# An antibody Fv against a DUF721 domain-containing protein

The target was a DUF721 domain-containing protein from a Deltaproteobacteria bacterium.

Target sequence (residues cited without a prefix): MSTGRRRRGQPVSIGQLVPTVLDELGIGGGARIVRVVKCWKQAVGPEVAMHCRPVSFRAGDVLEAEVDSSVWCQQLKLRAPQLVAALRDALGDDAPRDLRFRVGSGL

Starting Fv (heavy chain H: and light chain L:, each numbered sequentially): VH: QVQLVQSGAEVKKPGASVKVSCKASGYTFTNFFIHWVRQAPGQGLEWMGWIDPEDGDTNYAQKFQGRVTMTRDTSISTAYMELSRLRSDDTAVYYCARLSVDPDVPPGAGFAYWGQGTLVTVSS VL: DIQMTQSPSSLSASVGDRVTITCRASQSIGSILNWYQQKPGKAPKLLIYAASRLQSGVPSRFSGSGSGTDFTLTISSLQPEDFATYYCQQNKSDTLTFGQGTKVEIK

The predicted pose of the binder on its target:
């Protein structure tokens, strides 16, 4: 605050500016992941969304998703083809080719 | 028919390491975690950790962190558990196990498939 | 870690008896609990998963109940082949834990 009025001279929401800049720079699916997150619960359903969240795109057009337990991870690995199909229906060209699940928090 | 076949019994001295293998058949090896569970003589079951054969990611019980290493070779559908700096209280039967998953009752899953067990004896 | 406490540690019963074994979790695990039977020299055998679901091939005299922290395995009419040690096990967390076991002996 005390360091200057440059931030106040252009009082645009940081959230609004950052996604636009990332899109223009073409950085690693930044805007693409935001679109996936927006559709996630609808595409995969509320029960899956409660235990699994999209994290980032990896090489080979693979979406990495974090799961909160090994049993949920095991369940979702078996349903991956159906989940990818649901993502394609919701996201079109933004949908990943494949899903990769890893157990998150508490590792 | 899902099968998990383990390497044979081992006798080790304190301070040594042991590496137990678990060869899987009857399913796509990379689709399921392999868990390791041990049982000391006259004692209960103790979970040691799991490995995801797809990418080699692991999770170890805190008790074994720093002494256990779980690996796999996907070309031969085999998982490995190595325990280092062995002590006499590491004498146990070591099992590999895989979940059976009920898709109609997520997250319903239990260890329906077990290896035959590998006795590791650590004697001074 | 979630502690699993079984009661009793051991029991003696006659063929035909109703046997009840309890398992308590140190925190809520919902219904993410399994029961196993183990005979000497053998690997454990899955009996019940998801607290109350009977594994394929397991006789209907076995049943499970409970949710949250308190769970029960019941054998409605004990048979000679049921002499074994029984374990509960939770799959809620990424660190799986077993109860200490309940040995069922014939009188």
């Amino acid at each position: 605050m005390s360091t200057g009025r440059r931030r106040r001279g252009q009082p645009v929401s940081i959230g609004q500016l950052v996604p636009t800049v990332l899109d223009e720079l073409g950085i690693g699916g930044g805007a693409r992941i935001v679109r996936v997150v927006k559709c996630w619960k609808q595409a995969v359903g509320p029960e899956v969304a409660m235990h699994c969240r999209p994290v980032s795109f990896r090489a080979g057009d693979v979406l990495e998703a974090e799961v909160d337990s090994s049993v949920w991870c095991q369940q979702l690995k078996l349903r991956a083809p159906q989940l990818v199909a649901a993502l394609r229906d919701a996201l079109g060209d933004d949908a990943p080719r494949d899903l990769r699940f890893r157990v998150g928090s508490g590792l | 028919q899902v099968q998990l076949v383990q390497s044979g019994a081992e006798v080790k001295k304190p301070g040594a390491s042991v590496k137990v293998s678990c060869k899987a058949s009857g399913y796509t090896f990379t689709n399921f975690f392999i868990h390791w569970v041990r049982q000391a003589p006259g004692q209960g079951l103790e979970w040691m950790g799991w490995i995801d054969p797809e990418d080699g990611d692991t999770n170890y019980a805190q008790k074994f962190q720093g002494r256990v290493t779980m690996t796999r070779d996907t070309s031969i559908s085999t998982a490995y558990m190595e325990l280092s700096r062995l002590r006499s209280d590491d004498t146990a039967v070591y099992y590999c196990a895989r979940l059976s998953v009920d898709p109609d009752v997520p997250p319903g899953a239990g260890f329906a498939y077990w290896g035959q067990g590998t006795l590791v004896t650590v004697s001074s | 870690d979630i502690q699993m406490t079984q009661s009793p540690s051991s029991l003696s019963a006659s063929v035909g008896d109703r046997v009840t074994i309890t398992c308590r979790a140190s925190q809520s695990i919902g219904s993410i609990l399994n029961w196993y039977q183990q005979k000497p020299g053998k690997a454990p055998k899955l009996l019940i998963y998801a607290a109350s679901r009977l594994q394929s091939g397991v006789p209907s005299r076995f049943s499970g109940s409970g949710s949250g922290t308190d769970f029960t395995l019941t054998i409605s009419s004990l048979q000679p082949e049921d002499f074994a040690t029984y374990y509960c096990q939770q799959n809620k967390s990424d660190t799986l834990t077993f109860g200490q076991g309940t040995k069922v002996e014939i009188k």

Every structure and outcome described here was a model prediction, not an experimental result.

## The CDR-H3 and CDR-H1 contacts

The first step, H:Pro106Leu/H:Pro107Glu, left predicted binding about the same. In CDR-H3, H:Pro106 had packed on Trp72 and Gln75, and H:Pro107 on Val71 and Trp72. The leucine exchanged Gln75 for Glu47, the glutamate hydrogen-bonded to Trp72, and H:Leu99 picked up Val71, but H:Gly108 lost its backbone hydrogen bond to Gln75. Gains and losses apparently balanced, and the starting Fv remained the working design.

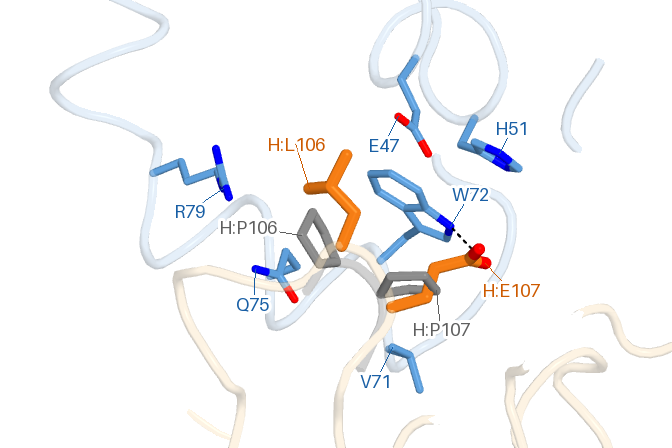
H:Pro106Leu/H:Pro107Glu near Glu47, Val71, Trp72 and Gln75, with old side chains gray, new ones orange and target residues blue. In every panel, a dashed line is a polar contact in that particular model; the discussion ignores those that don't recur across predictions.

H:Phe32Asn/H:Asn59Ile was expected to lower affinity. H:Phe32 in CDR-H1 had lain against Gln74 and Leu78, while H:Asn59 in CDR-H2 had no steady contact. The variant could not be placed reliably, perhaps because a small amide was a poor substitute for the ring against Leu78.

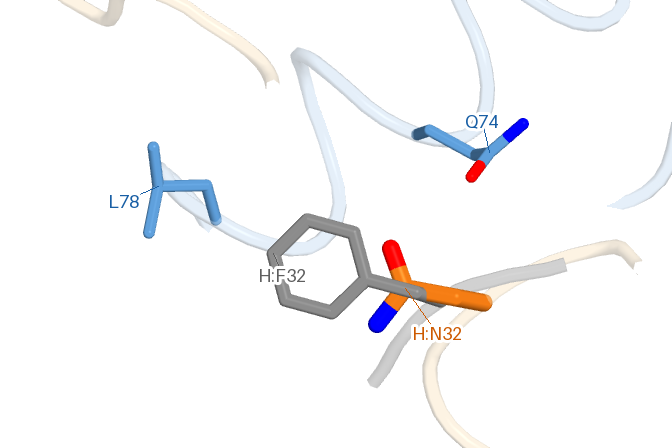
H:Phe32Asn beside Gln74 and Leu78.

H:Phe33Gly/H:Pro107Arg seemed, in the prediction, to hurt binding severely. H:Phe33 had touched Ser70, Cys73, Lys77 and Val103, with a backbone hydrogen bond to Gln74. No dependable complex emerged. Glycine removed that broad ring surface and arginine brought a long, charged chain to the Val71 and Trp72 site, so either could have been responsible.

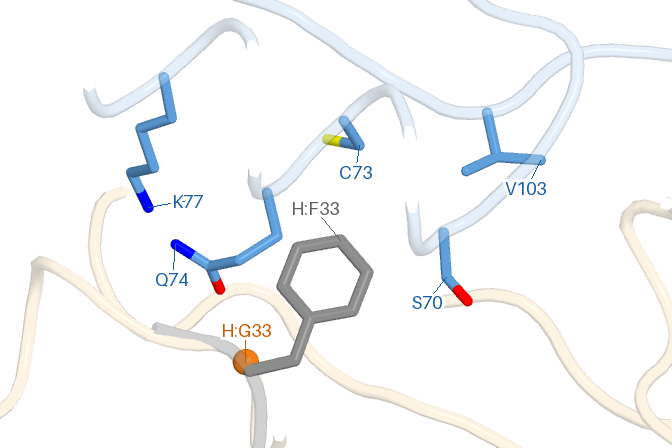
H:Phe33Gly with Ser70, Cys73, Gln74, Lys77 and Val103.

The prediction for H:Val101Ile/H:Pro107Phe was a large loss of affinity. H:Val101 had sat against Gln74, Gln75 and Leu78. Both mutations enlarged nonpolar residues already in contact, which may have crowded CDR-H3 against the target helix, although the binding mode was too uncertain to show this.

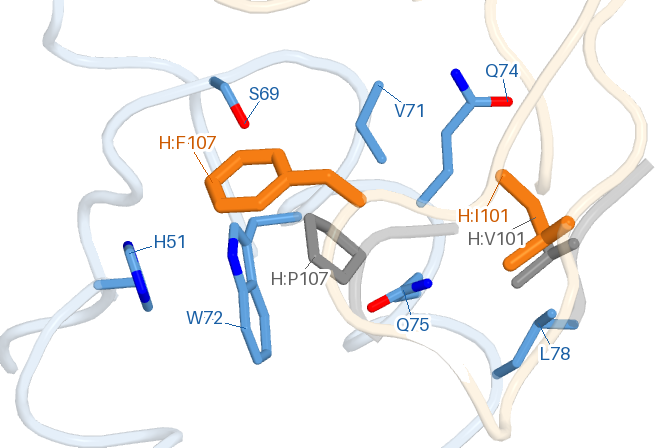
H:Val101Ile/H:Pro107Phe near Val71, Trp72, Gln74, Gln75 and Leu78.

With H:Pro106Tyr/H:Pro107Leu, computed binding suffered greatly. The proline contacts around Trp72 gave way to no well-defined arrangement. Proline restricts the backbone, but the first step had replaced both without penalty, so the fit of these particular side chains was a likelier cause than lost rigidity alone.

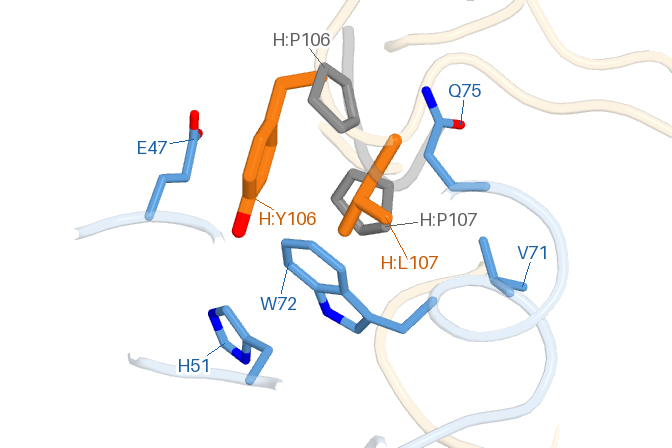
H:Pro106Tyr/H:Pro107Leu around Val71, Trp72 and Gln75.

H:Val101Thr/H:Asp102Trp was expected to reduce affinity sharply. Threonine put a hydroxyl where valine had met Leu78, and tryptophan added bulk at a position that had held Gln75 through a backbone hydrogen bond. Both were plausible liabilities, but the model found no convincing orientation. The working design was still the starting Fv.

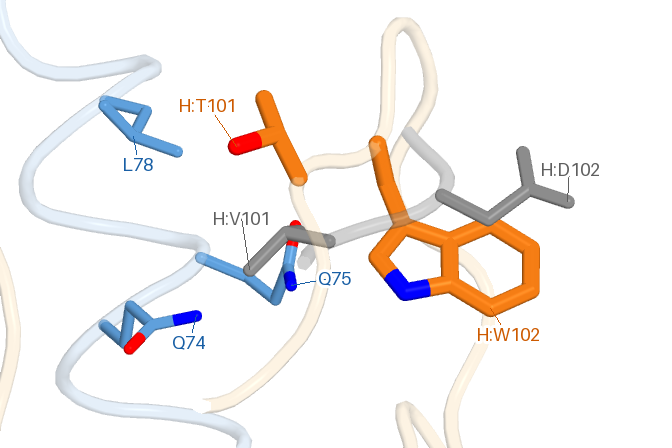
H:Val101Thr/H:Asp102Trp beside Gln74, Gln75 and Leu78.

## CDR-H2 and the Leu78 side of the helix

H:Asp52Ser/H:Asp57Ser appeared to help predicted binding and became the working design. H:Asp52 had formed a salt bridge with Lys77, H:Asp57 had no steady contact, and neither serine engaged the target. Elsewhere, L:Asp94 gained packing on Ser69 and hydrogen bonds to Ser70, while H:Phe32 lost Leu78 and H:Pro107 lost Val71. Thinning the acidic cluster in CDR-H2 may have eased charge repulsion and let the Fv settle differently. The salt bridge was evidently dispensable.

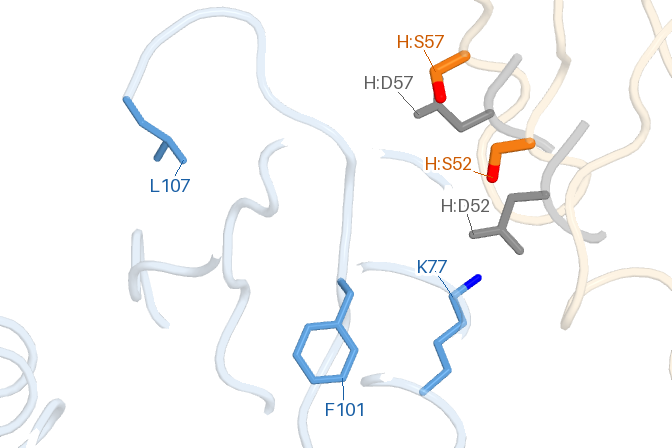
H:Asp52Ser/H:Asp57Ser with target residues Lys77, Phe101 and Leu107.

H:Asn59Ile/H:Pro103Leu was predicted to enhance affinity and was also carried forward. H:Pro103 had only grazed Gln75, whereas the leucine packed on Leu78 and Arg79, and H:Ile59 made slight contact with Val103. H:Phe32 regained Leu78 and H:Trp50 hydrogen-bonded to Ser70. H:Phe33 gained packing on Lys77 but left Ser70 and Val103, and H:Val101 left Gln74.

Leucine suits a surface formed by another leucine and the aliphatic stem of an arginine, making it the likelier contributor, though it was not tested alone. The acceptance of H:Ile59 here also cast suspicion on H:Phe32Asn in the second step.

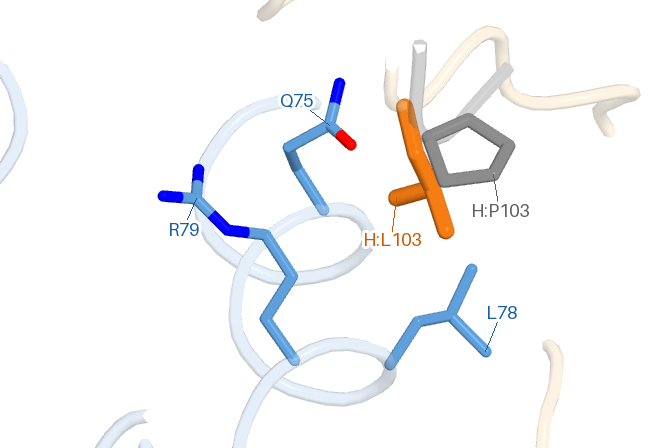
H:Pro103Leu with Gln75, Leu78 and Arg79.

## Around Trp72, Gln74 and Lys77

For H:Asn31Glu/H:Pro106Leu, modelled binding fell steeply. Position 31 of CDR-H1 kept its backbone hydrogen bond to Gln74, and H:Leu106 added Arg79 to the proline's contacts. H:Leu103 gained a backbone hydrogen bond to Arg79. However, H:Phe33 slipped from Gln74 and Lys77 toward Ser70, and H:Glu54 lost its packing on Lys77. The added CDR-H3 contacts may have come at the expense of more valuable ones.

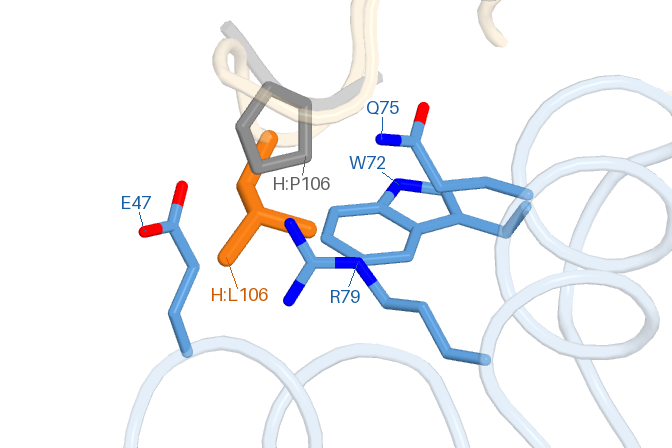
H:Pro106Leu near Glu47, Trp72, Gln75 and Arg79.

H:Leu103Tyr/H:Pro106Leu was expected to weaken binding greatly. The original residues had covered Leu78, Arg79, Trp72 and Gln75, and the variant had no trustworthy placement. A rigid phenol ring may have fitted the leucine's site poorly, but H:Pro106Leu had also been present in the preceding loss.

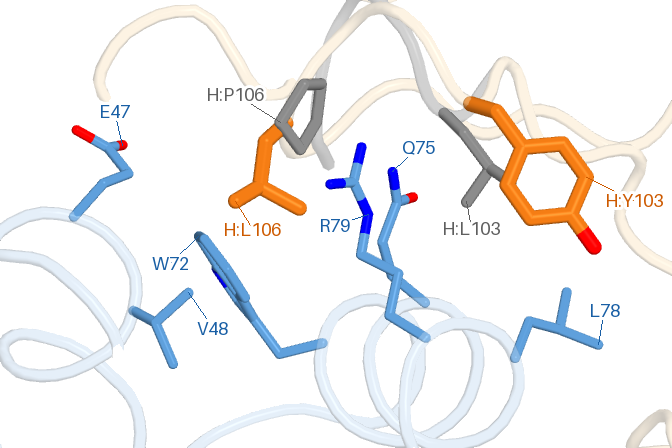
H:Leu103Tyr/H:Pro106Leu near Trp72, Gln75, Leu78 and Arg79.

H:Pro107Trp/L:Ser93Tyr seemed strongly detrimental to computed binding. H:Pro107 had rested on Trp72, and L:Ser93 in CDR-L3 had brushed Ser69 and Ser70. Two large aromatics may have exceeded the available space, although the new contacts could not be resolved.

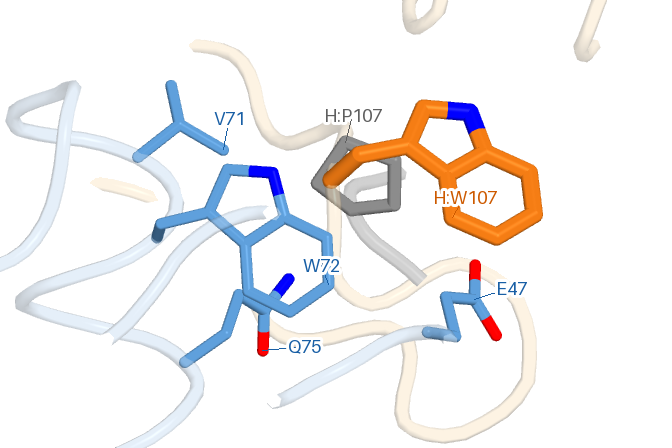
H:Pro107Trp near Val71, Trp72 and Gln75.

The prediction for H:Phe32Asp/H:Glu54Asp was a marked drop in affinity, with no reliable complex. One mutation replaced the ring on Gln74 and Leu78 with a charge. The other shortened the CDR-H2 side chain that had packed and formed a salt bridge with Lys77. Lost nonpolar cover and lost reach were both reasonable explanations.

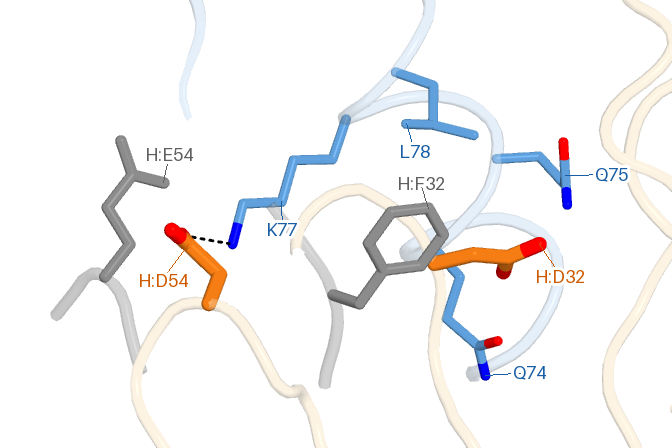
H:Phe32Asp/H:Glu54Asp with Gln74, Gln75, Lys77 and Leu78.

## CDR-L3 and its heavy-chain partners

With H:Asp102His/L:Asn91Val, predicted binding suffered badly. Histidine, like the aspartate in the working design, scarcely met Gln75, and L:Val91 touched Val71 more lightly than asparagine had. H:Phe33 moved from Gln74 and Lys77 to Ser70 and Val103, H:Val101 regained Gln74, and H:Trp50 lost its hydrogen bond to Ser70. The shift of H:Phe33 resembled that in the ninth step, suggesting a less favorable seating on the helix.

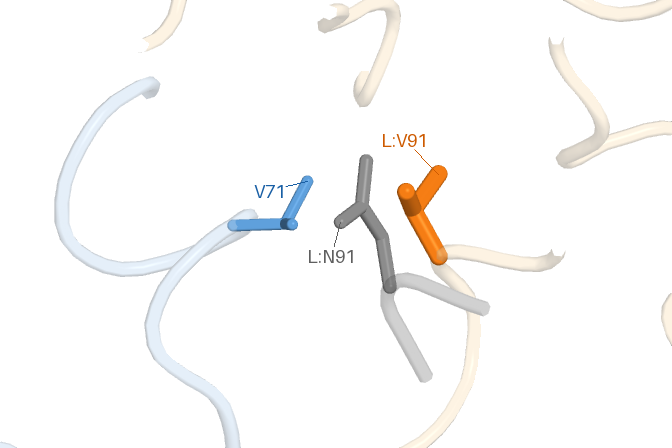
L:Asn91Val beside Val71.

H:Phe33Lys/L:Asn91Ser was expected to lower affinity considerably, and its position on the target was uncertain. H:Phe33 had packed on Cys73, Gln74 and Lys77, so lysine would have removed the ring and brought like charges together. Serine also offered Val71 less surface than asparagine.

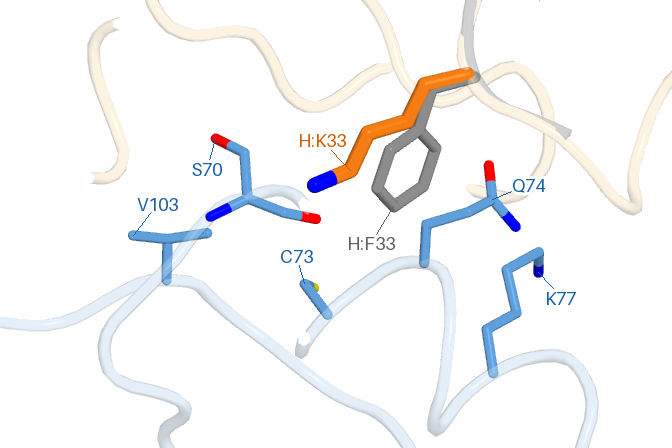
H:Phe33Lys, laid onto the earlier design's pose, with Cys73, Gln74 and Lys77.

H:Pro106Gly/L:Ser93Asp appeared very damaging to modelled binding. Glycine gave up the ring that had met Trp72 and Gln75 and probably loosened the loop, while aspartate placed a second charge next to L:Asp94, near Ser69 and Ser70. No credible structure was available to separate these effects.

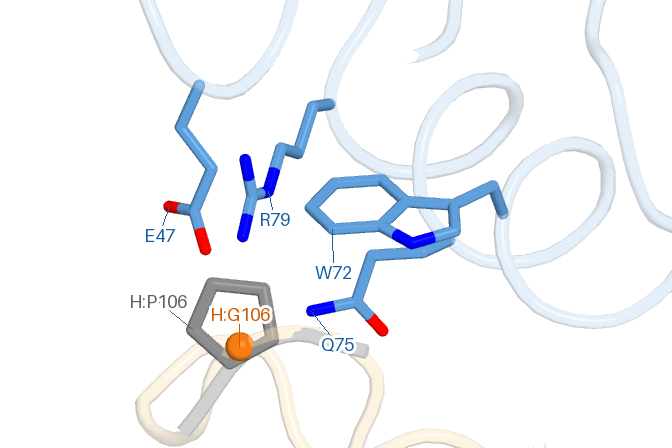
H:Pro106Gly near Trp72, Gln75 and Arg79.

H:Asn31Asp/L:Asn91Val was predicted to enhance affinity and became the working design. H:Asp31 kept the backbone hydrogen bond to Gln74 and L:Val91 still packed on Val71, so the contacts did not explain the gain. Valine is a natural partner for valine, and a short acid might have complemented nearby Lys77, though no salt bridge appeared. Since L:Val91 had also featured in a large loss, the result belonged to the pair.

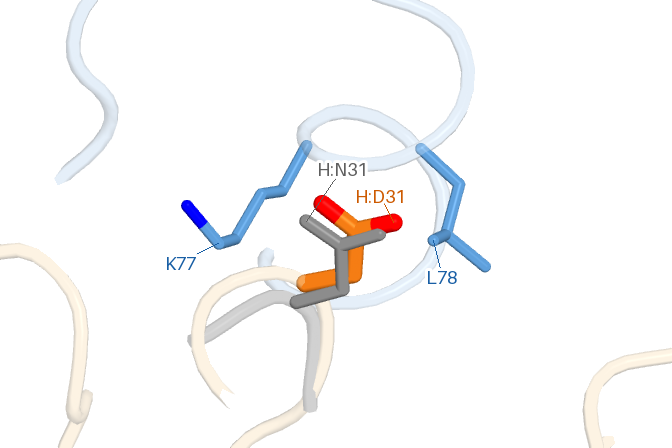
H:Asn31Asp near Lys77 and Leu78.

For H:Pro106Leu/L:Val91Asn, computed binding deteriorated sharply. H:Leu106 added Glu47 and Arg79 to the proline's contacts, and the restored asparagine still met Val71. H:Pro107 regained Val71, and H:Val105 and H:Gly108 formed backbone hydrogen bonds to Gln75. Against this, H:Thr30 lost its backbone hydrogen bond to Lys77, H:Glu54 its packing on Lys77, and L:Asp94 its backbone hydrogen bond to Ser70. Again, a more engaged CDR-H3 apparently failed to repay losses elsewhere.

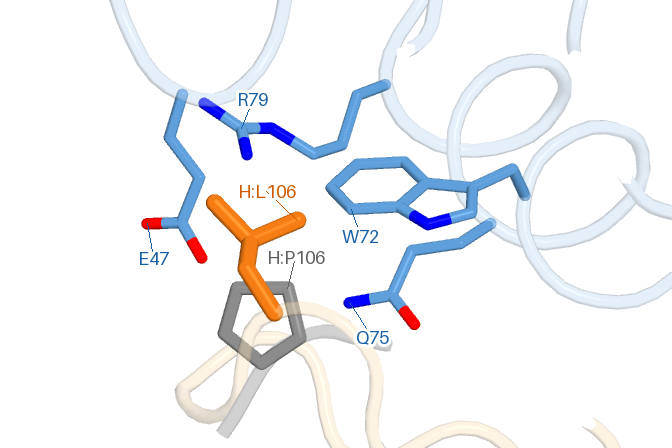
H:Pro106Leu with Glu47, Trp72, Gln75 and Arg79.

H:Phe33Ile/L:Ser93His was expected to cause a large fall in affinity, and the model could not dock the variant with confidence. Isoleucine kept the nonpolar character but not the flat face that had covered Cys73, Gln74 and Lys77. Histidine added bulk beside Ser69 and Ser70. Either change might have spoiled the fit.

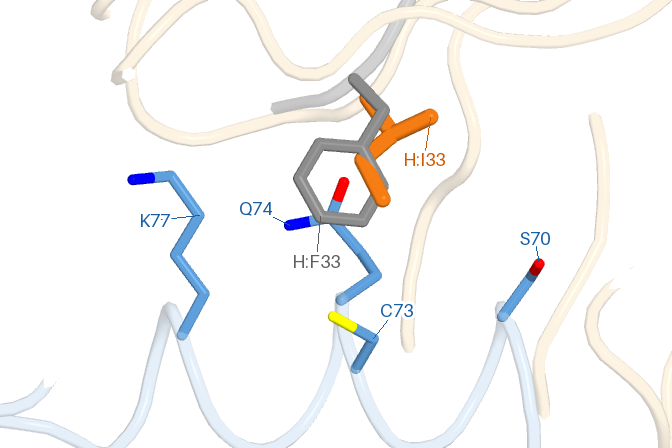
H:Phe33Ile, laid onto the earlier design's pose, with Cys73, Gln74 and Lys77.

## The interface as a whole

The best design carried H:Asn31Asp/H:Asp52Ser/H:Asp57Ser/H:Asn59Ile/H:Pro103Leu/L:Asn91Val. Its predicted binding was far better than that of the starting Fv, and its interface was modelled with confidence.

Its sequence was: VH: QVQLVQSGAEVKKPGASVKVSCKASGYTFTDFFIHWVRQAPGQGLEWMGWISPEDGSTIYAQKFQGRVTMTRDTSISTAYMELSRLRSDDTAVYYCARLSVDLDVPPGAGFAYWGQGTLVTVSS VL: DIQMTQSPSSLSASVGDRVTITCRASQSIGSILNWYQQKPGKAPKLLIYAASRLQSGVPSRFSGSGSGTDFTLTISSLQPEDFATYYCQQVKSDTLTFGQGTKVEIK

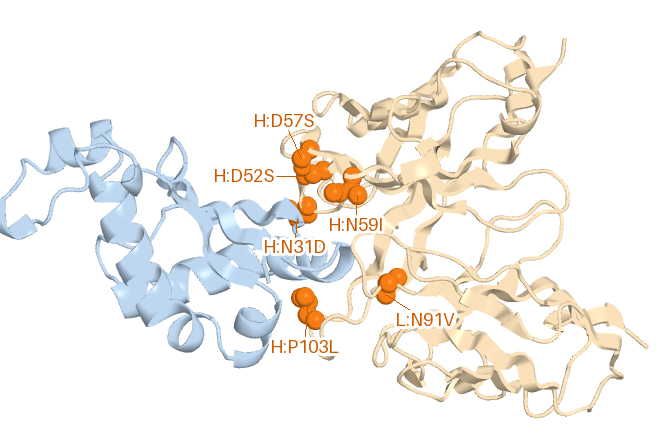
The final complex, with the target pale blue, the binder pale orange and side chains that differ from the start shown as orange spheres.

The predictions favored a binder that covered the target helix from Ser70 to Arg79. At its center, they favored phenylalanines at H:32 and H:33 against Cys73, Gln74, Lys77 and Leu78, supported by backbone hydrogen bonds from H:Thr30, H:Asp31 and H:Phe33. H:Glu54 supplied a long acidic side chain for Lys77, while H:52 and H:57 could be small and neutral.

Along CDR-H3, they favored aliphatic residues of modest size: H:Leu99 on Gln74, H:Val101 on Gln75 and Leu78, H:Leu103 on Leu78 and Arg79, and the two prolines on Trp72. At the start of the helix, L:Val91 met Val71, H:Trp50 and L:Asp94 hydrogen-bonded to Ser70, and L:Ser93 stayed small.

The predictions disfavored variants that replaced either CDR-H1 phenylalanine or L:Ser93, introduced aromatics into CDR-H3, or loosened the hold on Lys77 by H:Phe33 or H:Glu54. H:Pro106Leu was tolerated only alongside H:Pro107Glu in the starting Fv. Because every step changed two residues, these preferences described combinations more securely than single mutations.